Antibody substitutions against a Chloroflexota DUF5678 protein

The surface this antibody Fv covers on its target, a DUF5678 domain-containing protein from Chloroflexota, spans a helix and neighbouring strands and loops, mixing acidic and hydrophobic side chains. All structures here, and all gains, losses and ties, are computed rather than measured.

Target sequence: MPATLDENIAAYEKMKAYLEAEHFGKWALFYDEEFIDSYDEFEDAGYEAIKRFGLGPYHIRQVGVKRVIRLPFVVE

Starting antibody: VH: EVQLVESGGGLVQPGGSLRLSCAASGFTSPLPITHWVRQAPGKGLEWVAKIWPVFGLIYYADSVKGRFTISADTSKNTAYLQMNSLRAEDTAVYYCSRGFYDPSGKKKFYWGQGTLVTVSS VL: DIQMTQSPSSLSASVGDRVTITCRASQDIFTHLAWYQQKPGKAPKLLIYSADKLQSGVPSRFSGSRSGTDFTLTISSLQPEDFATYYCQQRAFTYPYTFGQGTKVEIK

Here is the predicted structure of the unmutated complex.
């Protein structure tokens, strides 16, 4: 069974310092508690997520960018 | 060859409604993301709305929120813009723009040729 | 809203000239900027996405670059078909996806 959304968010938080150093401003994709890759645009991360993992659960977040409520988008 | 065709434009009185369509042909992508962009006569480009149907992501410019509704029928490879309570300032050529990934995974962007909406008494 | 300040508003150039158009964002948009070309009566055409990535089918004389919130479109050797209006657009997942006001490139 793949990791939950919350488990993928927690995996991101464990890697946050590395991601901010090496992938700042890119869109990170997490699945099954693993960092899959980072992408220049949200749509690229979304395309890869669907292609490899279907409807998830996975976590997609822009590294280092704080957003009001709905903008860093987590696909459920 | 991917082609986007807008339709549904025309002349309408203030307060009226129109429904625009953006039909795609040539290639069907599983992740069609559609934008509507408009251009008033002699003016620059203005982003209006976006839909990514797979994720249920829909966004609007403040100038159209509550009056316009973007939607999609992925089985028909078509997106729509329902425009209600039309105002003179909505007069513009309306373009649809779609992002696709081709079978090799390359990202492609396409624009239709536009459909004119004129809101006038 | 993120404001995109594009300059110049217009320019005159000859075939073969190097042309540079700039666009400044009012806040950090990272690399999330696109450049478009539009000819009269036609739809815009994407030239550059993600600040510096050339769209498929676009001639290599077009290039894009970024320095902080300043973005540049360069045409290394202007061709007759390049006389058009050029727009930048931020796509930084901050809505609305605002455009610059445009730069008209005219034949001298």
């Amino acid at each position: 069974m793949p990791a939950t959304l919350d488990e993928n968010i927690a995996a991101y938080e464990k890697m946050k310092a590395y991601l901010e150093a090496e992938h700042f401003g890119k869109w990170a994709l997490f699945y099954d508690e693993e960092f899959i890759d980072s992408y220049d645009e949200f749509e690229d991360a979304g395309y890869e997520a669907i292609k490899r993992f279907g409807l998830g659960p996975y976590h997609i977040r822009q590294v280092g960018v704080k957003r009001v409520i709905r903008l860093p988008f987590v696909v459920e | 060859e991917v082609q986007l065709v807008e339709s549904g434009g025309g002349l309408v009185q203030p307060g009226g409604s129109l429904r625009l369509s953006c039909a795609a042909s040539g290639f069907t992508s599983p992740l069609p993301i559609t934008h509507w962009v408009r251009q008033a006569p002699g003016k620059g480009l203005e982003w209006v709305a976006k839909i990514w149907p797979v994720f249920g992501l829909i966004y609007y410019a403040d100038s159209v929120k509550g009056r316009f509704t973007i939607s999609a029928d992925t089985s028909k490879n078509t997106a729509y813009l329902q425009m209600n309570s039309l105002r003179a300032e909505d007069t513009a050529v309306y373009y649809c723009s779609r992002g696709f990934y081709d079978p090799s995974g390359k990202k492609k962007f396409y624009w239709g040729q536009g459909t004119l909406v004129t809101v006038s008494s | 809203d993120i404001q995109m300040t594009q300059s110049p508003s217009s320019l005159s150039a000859s075939v073969g000239d190097r042309v540079t158009i700039t666009c400044r964002a009012s806040q950090d948009i990272f690399t999330h900027l696109a450049w478009y070309q539009q000819k009269p009566g036609k739809a815009p055409k994407l030239l550059i996405y993600s600040a510096d990535k050339l769209q498929s089918g676009v001639p290599s004389r077009f290039s894009g670059s970024r320095s902080g919130t300043d973005f540049t479109l360069t045409i290394s050797s202007l061709q007759p078909e390049d006389f058009a209006t050029y727009y930048c657009q931020q796509r930084a997942f901050t809505y609305p996806y605002t455009f610059g006001q445009g730069t008209k490139v005219e034949i001298k």

Numbering is sequential along each chain. Each step is compared with the parent sequence, the best design so far.

Q: Does heavy-chain L31P+F55R+Y101S with light-chain F93L improve recognition of the target?

A: No, predicted recognition is far worse, and the parent sequence stays. In the parent, heavy-chain F55 rests on target G46, I50 and Y58, heavy-chain Y101 hydrogen-bonds to target E43 and D44, and light-chain F93 lies against target W27, F42 and L71. Heavy-chain L31 has no stable contact. Losing these aromatic rings together plausibly undermines the interface, but the variant cannot be placed reliably, so its contacts are unknown.

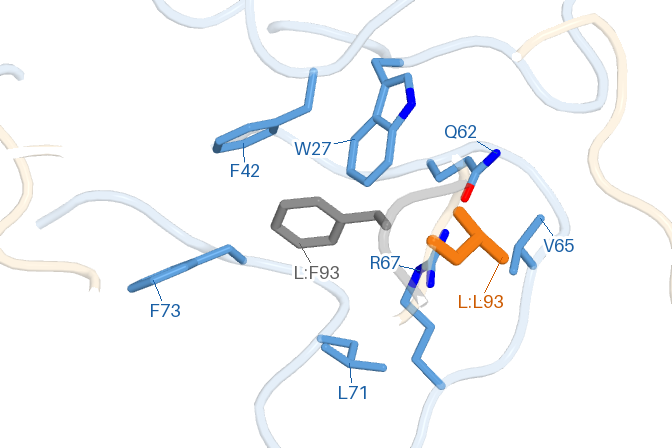
Light-chain F93L, overlaid on the parent's pose near target W27, F42 and L71, with the old side chain gray, the new orange and target residues blue. Here and below, any dashes link polar atoms that lie close in one sampled model; only those that persist from model to model count as bonds in the text.

Q: Is heavy-chain V54T+Y101L+K107N with light-chain S50N worth pursuing for binding?

A: No, it is predicted to bind worse and is dropped. Heavy-chain L101 still touches target Y47 but lacks the tyrosine's hydrogen bonds, and heavy-chain N107 forfeits the lysine's salt bridges to target E41 and D44. Heavy-chain T54 stays on target I50, while light-chain N50 shifts its hydrogen bond from target E41 to D40. Poorer pairing with the acidic patch is a likely cause.

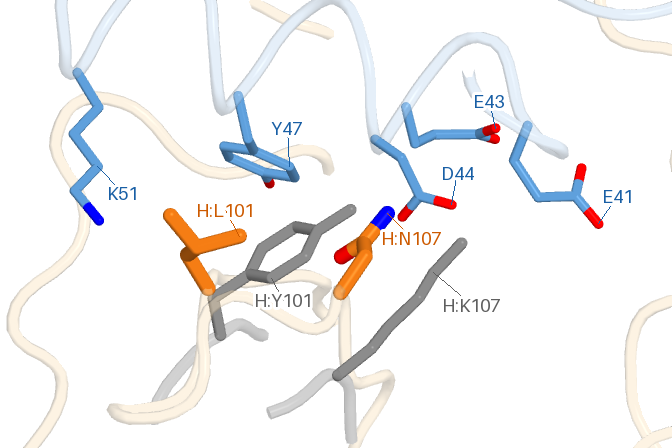
Heavy-chain Y101L+K107N beside target E41, E43, D44 and Y47.

Q: Can I order heavy-chain W52L without worrying about losing binding?

A: Yes, predicted binding holds about steady, though the parent sequence is kept. Leucine retains the tryptophan's contacts with target F42 and E43 but misses G46, and heavy-chain F55 now also reaches target F42. A smaller hydrophobic residue seems sufficient here.

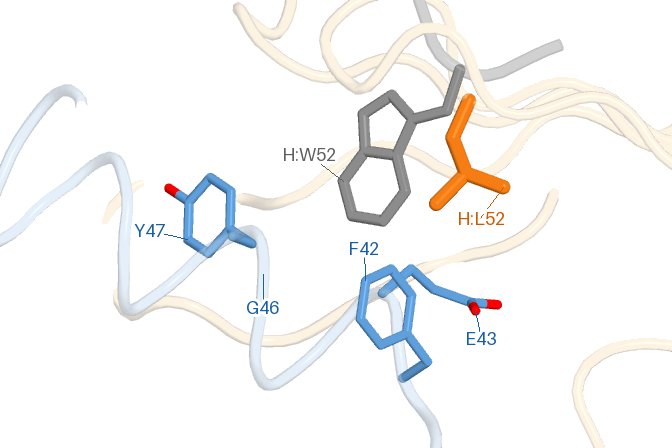
Heavy-chain W52L beside target F42, E43 and G46.

Q: I'm worried light-chain T31V might wreck binding. Should I be?

A: Yes, binding is predicted to worsen, so the parent stands. The threonine has no stable contact, and valine only grazes target D40. Elsewhere, heavy-chain Y101 loses its hydrogen bond to the target E43 backbone. The local contacts do not explain the decline.

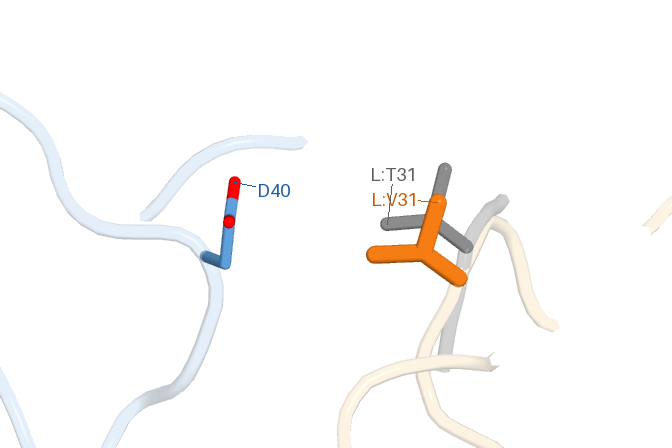
Light-chain T31V near target D40.

Q: Does light-chain H32S improve recognition of the target?

A: Yes, predicted recognition improves, and this becomes the parent sequence. Histidine hydrogen-bonds to target Q62 and the D40 backbone, whereas serine bonds to target E41. Light-chain F93 and Y97 also gain contacts with target E43. A small hydroxyl side chain may suit this acidic edge better than a ring.

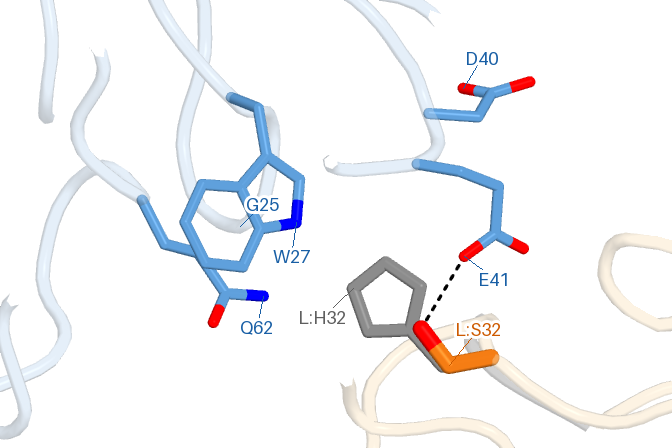
Light-chain H32S among target D40, E41 and Q62.

Q: Is heavy-chain Y59G with light-chain F30Y worth pursuing for binding?

A: No, modelled binding is worse, and neither is kept. Light-chain F30 spreads across target F24, G25, Q62 and V65, while tyrosine keeps only G25, and light-chain S32 loses its bond to target E41. The added hydroxyl may fit this largely nonpolar patch poorly. Heavy-chain position 59 has no stable contact either way, but glycine could loosen its loop.

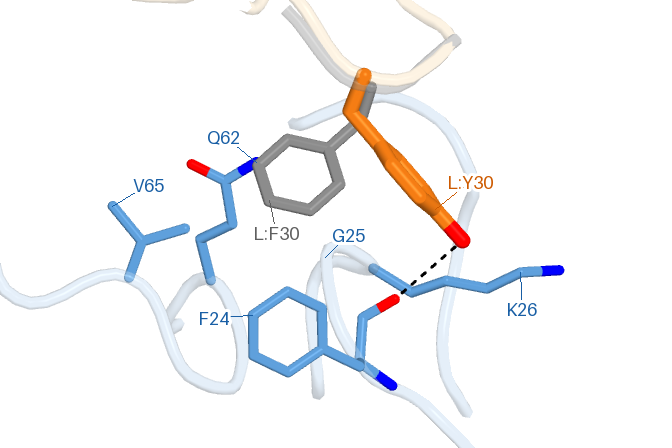
Light-chain F30Y beside target F24, G25, Q62 and V65.

Q: Can I order heavy-chain I33V with light-chain T31I without losing binding?

A: Yes, binding should be about the same by prediction, and the parent is unchanged. Heavy-chain V33 touches target E43 as isoleucine does. Light-chain I31 rests on target D40, which threonine merely brushes, but light-chain F30 loses target F24, Q62 and V65. The gain and loss may offset each other.

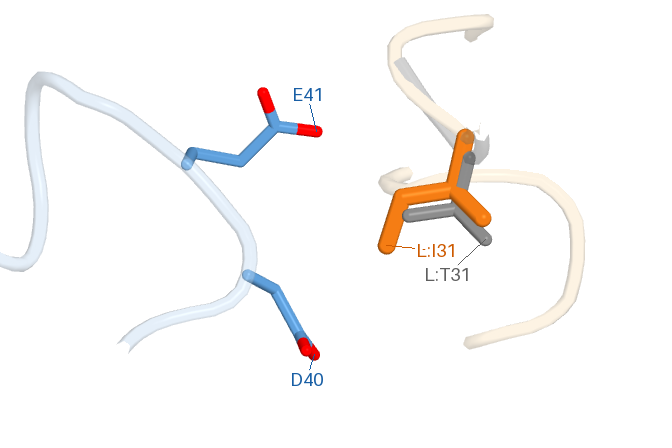
Light-chain T31I near target D40 and E41.

Q: I'm worried light-chain S50P might wreck binding. Should I be?

A: Yes, predicted binding falls, so serine stays. Proline leans on target D40 but cannot donate the serine's hydrogen bond to target E41, and light-chain S32 loses its bond there too. New heavy-chain salt bridges from K50 and K107 apparently do not compensate.

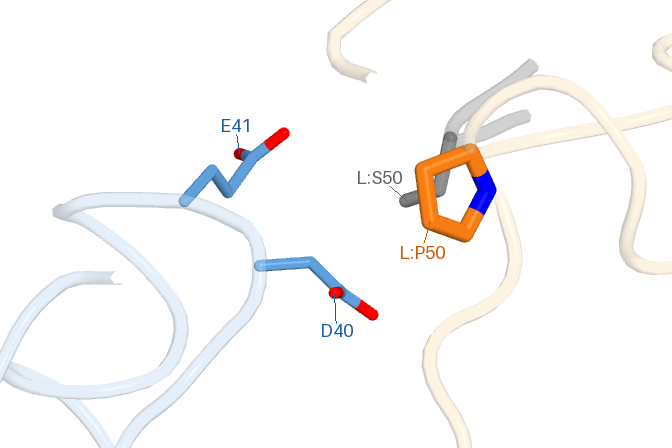
Light-chain S50P beside target D40 and E41.

Q: Does light-chain F30L improve recognition of the target?

A: No, computed recognition worsens, and phenylalanine stays. Leucine keeps target F24 but lets go of G25, Q62 and V65, and light-chain S32 and Y97 lose their hydrogen bonds to the target. Taken with the tyrosine result, this suggests the patch prefers a broad, wholly nonpolar ring.

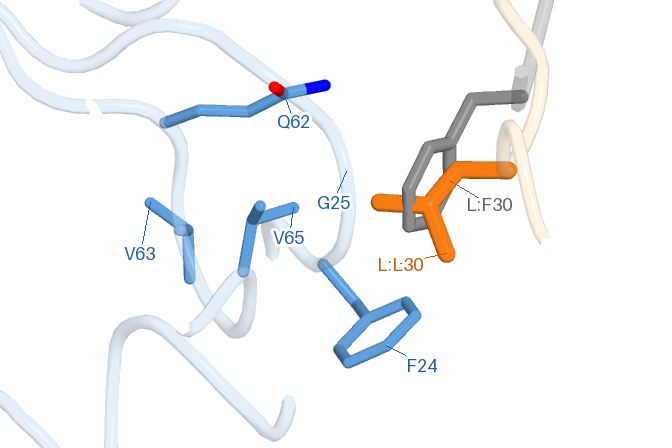
Light-chain F30L beside target F24, G25, Q62 and V65.

Q: Is heavy-chain P32A+G99L worth pursuing for binding?

A: Yes, it is predicted to bind better and becomes the parent sequence. Heavy-chain L99 reaches target E43, where glycine offers no side chain. Heavy-chain position 32 has no stable contact before or after, but its neighbour L31 now settles on target Y47 and I50. Leucine may fill a gap while alanine lets its loop adjust; their shares cannot be separated.

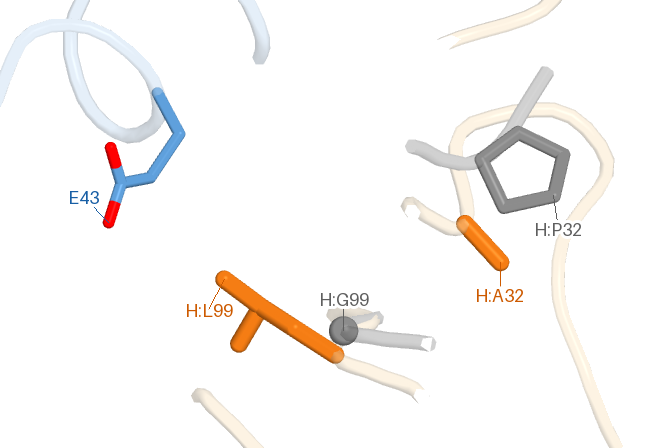
Heavy-chain P32A+G99L with target E43.

Q: Can I order heavy-chain V54T+L57Y+D102E with light-chain F93Y without losing binding?

A: No, predicted binding drops sharply, and the parent stands. On the heavy chain, T54 keeps target I50, Y57 adds target P72 to F42, and E102 forms a backbone hydrogen bond to target Y47, which aspartate only skims. Light-chain Y93 leaves target F42 for R67, and light-chain S50 loses its bond to target E41. Those losses may contribute, but do not clearly explain so large a fall.

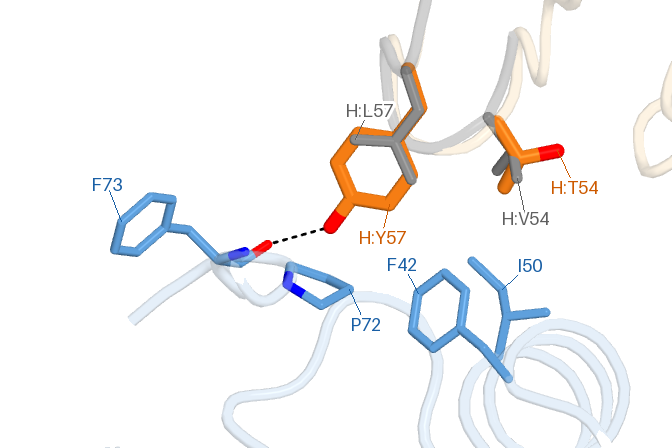
Heavy-chain V54T+L57Y beside target F42, I50 and P72.

Q: I'm worried light-chain A92S might wreck binding. Should I be?

A: No, it seems to leave predicted binding alone, and the parent is retained. Alanine has no stable contact, while serine hydrogen-bonds to target R67 through its backbone. Light-chain F93 gains target W27 as light-chain T94 loses target I69, perhaps an even trade.

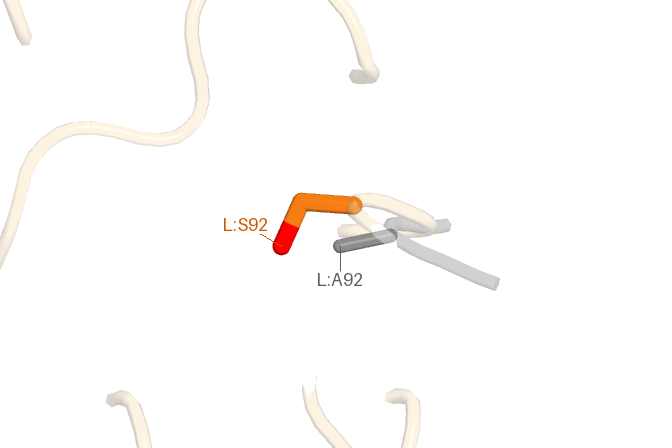
Light-chain A92S, with no target residue close enough to draw.

Q: Does heavy-chain F55W with light-chain T31Y+F93V+Y95S improve recognition of the target?

A: No, predicted recognition worsens, and none is kept. Heavy-chain W55 holds target I50 and Y58 but loses G46, L71 and F73, suggesting an awkward fit. On the light chain, Y31 moves from near target D40 to K26, V93 touches target W27 as well as F42, and S95 gives up the tyrosine's hydrogen bond and packing with target R67. No single culprit can be identified.

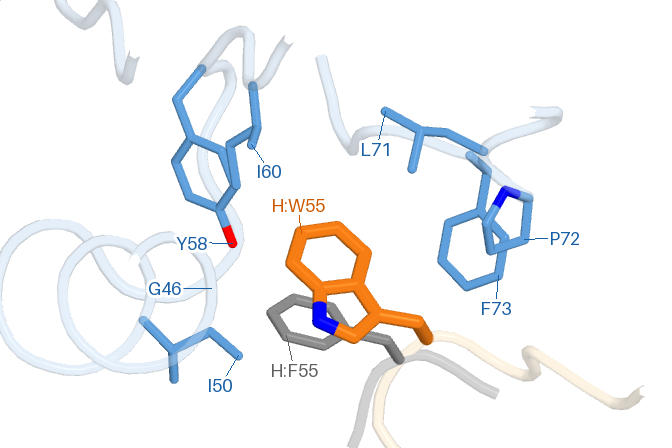
Heavy-chain F55W among target G46, I50, Y58, L71 and F73.

Q: Is heavy-chain P30D+K108R with light-chain T31V+A92S worth pursuing for binding?

A: Yes, modelled binding is better, and the whole set enters the parent sequence. Neither heavy-chain position has a stable contact before or after. Light-chain V31 now rests on target D40, and light-chain S92 brushes target Q62 and R67. Light-chain F93 gains target W27 and a backbone bond to R67, and heavy-chain Y101 packs against target E43. Alone in earlier parents, T31V was unfavourable and A92S neutral, so the benefit may depend on context or on the heavy-chain changes.

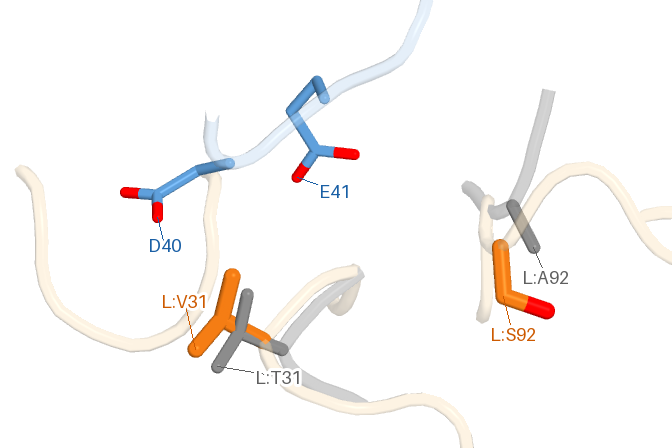
Light-chain T31V+A92S with target D40 and E41.

Q: Can I order heavy-chain L99Y+Y101N+G105L with light-chain S92F without losing binding?

A: No, binding is expected to drop, so the parent stays. Heavy-chain Y99 keeps target E43 and adds hydrogen bonds to D44 and Y47. Heavy-chain N101 retains target Y47 and a bond to D44, but loses the bonds to the target E43 and D44 backbone. Heavy-chain L105, like glycine, scarcely reaches the target, and light-chain F92 presses on target Q62. The new contacts may not make up for the tyrosine's hold on the helix.

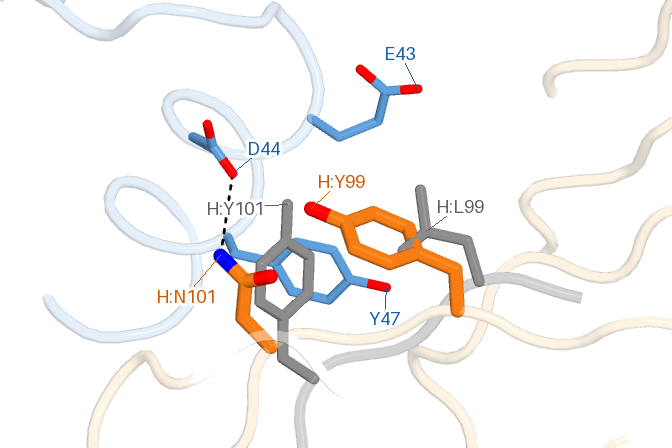
Heavy-chain L99Y+Y101N beside target E43, D44 and Y47.

Q: I'm worried heavy-chain Y101F with light-chain S32Y might wreck binding. Should I be?

A: Yes, predicted binding is far worse, and both are dropped. Heavy-chain F101 still lies on target E43 and Y47 but, lacking the hydroxyl, makes no hydrogen bonds. Light-chain Y32 abandons target E41 to bond with W27 and the G25 backbone. Heavy-chain K107 also loses its salt bridge to target E43. Both substitutions remove bonds to the acidic patch, so either could be responsible.

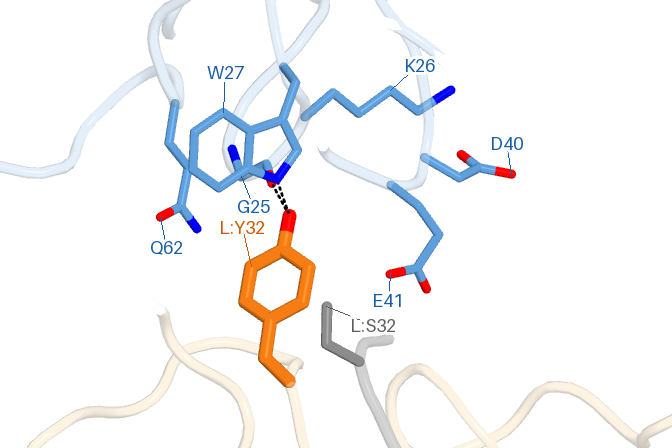
Light-chain S32Y among target G25, W27, D40 and E41.

The best design carries heavy-chain P30D+P32A+G99L+K108R and light-chain T31V+H32S+A92S. It is predicted to bind far better than the start, with a confidently modelled interface.

Final antibody: VH: EVQLVESGGGLVQPGGSLRLSCAASGFTSDLAITHWVRQAPGKGLEWVAKIWPVFGLIYYADSVKGRFTISADTSKNTAYLQMNSLRAEDTAVYYCSRLFYDPSGKKRFYWGQGTLVTVSS VL: DIQMTQSPSSLSASVGDRVTITCRASQDIFVSLAWYQQKPGKAPKLLIYSADKLQSGVPSRFSGSRSGTDFTLTISSLQPEDFATYYCQQRSFTYPYTFGQGTKVEIK

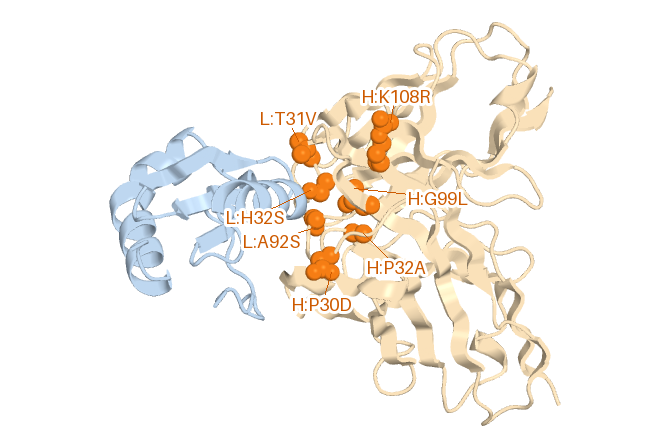
The final complex, with the target pale blue, the antibody pale orange and side chains that differ from the start as orange spheres.

For the target's acidic stretch of D40, E41, E43 and D44, the predictions favor hydrogen-bond donors and positive charges: small serines at light-chain 32 and 50, tyrosine at heavy-chain 101, and lysines at heavy-chain 107 and light-chain 53. Every variant replacing that tyrosine fares worse, though always alongside other substitutions.

Around this stretch they favor well-fitted hydrophobic residues: phenylalanine at light-chain 30 for target F24 and V65, at light-chain 93 for target W27, F42 and L71, and at heavy-chain 55 for target I50 and Y58. The last two are also tested only in combinations. Heavy-chain L31 and L99 extend the packing along the helix, and heavy-chain 52 accepts tryptophan or leucine.

The predictions argue against rings at light-chain 32, proline at light-chain 50, leucine or tyrosine at light-chain 30, and trading hydrogen bonds to the acidic patch for packing alone.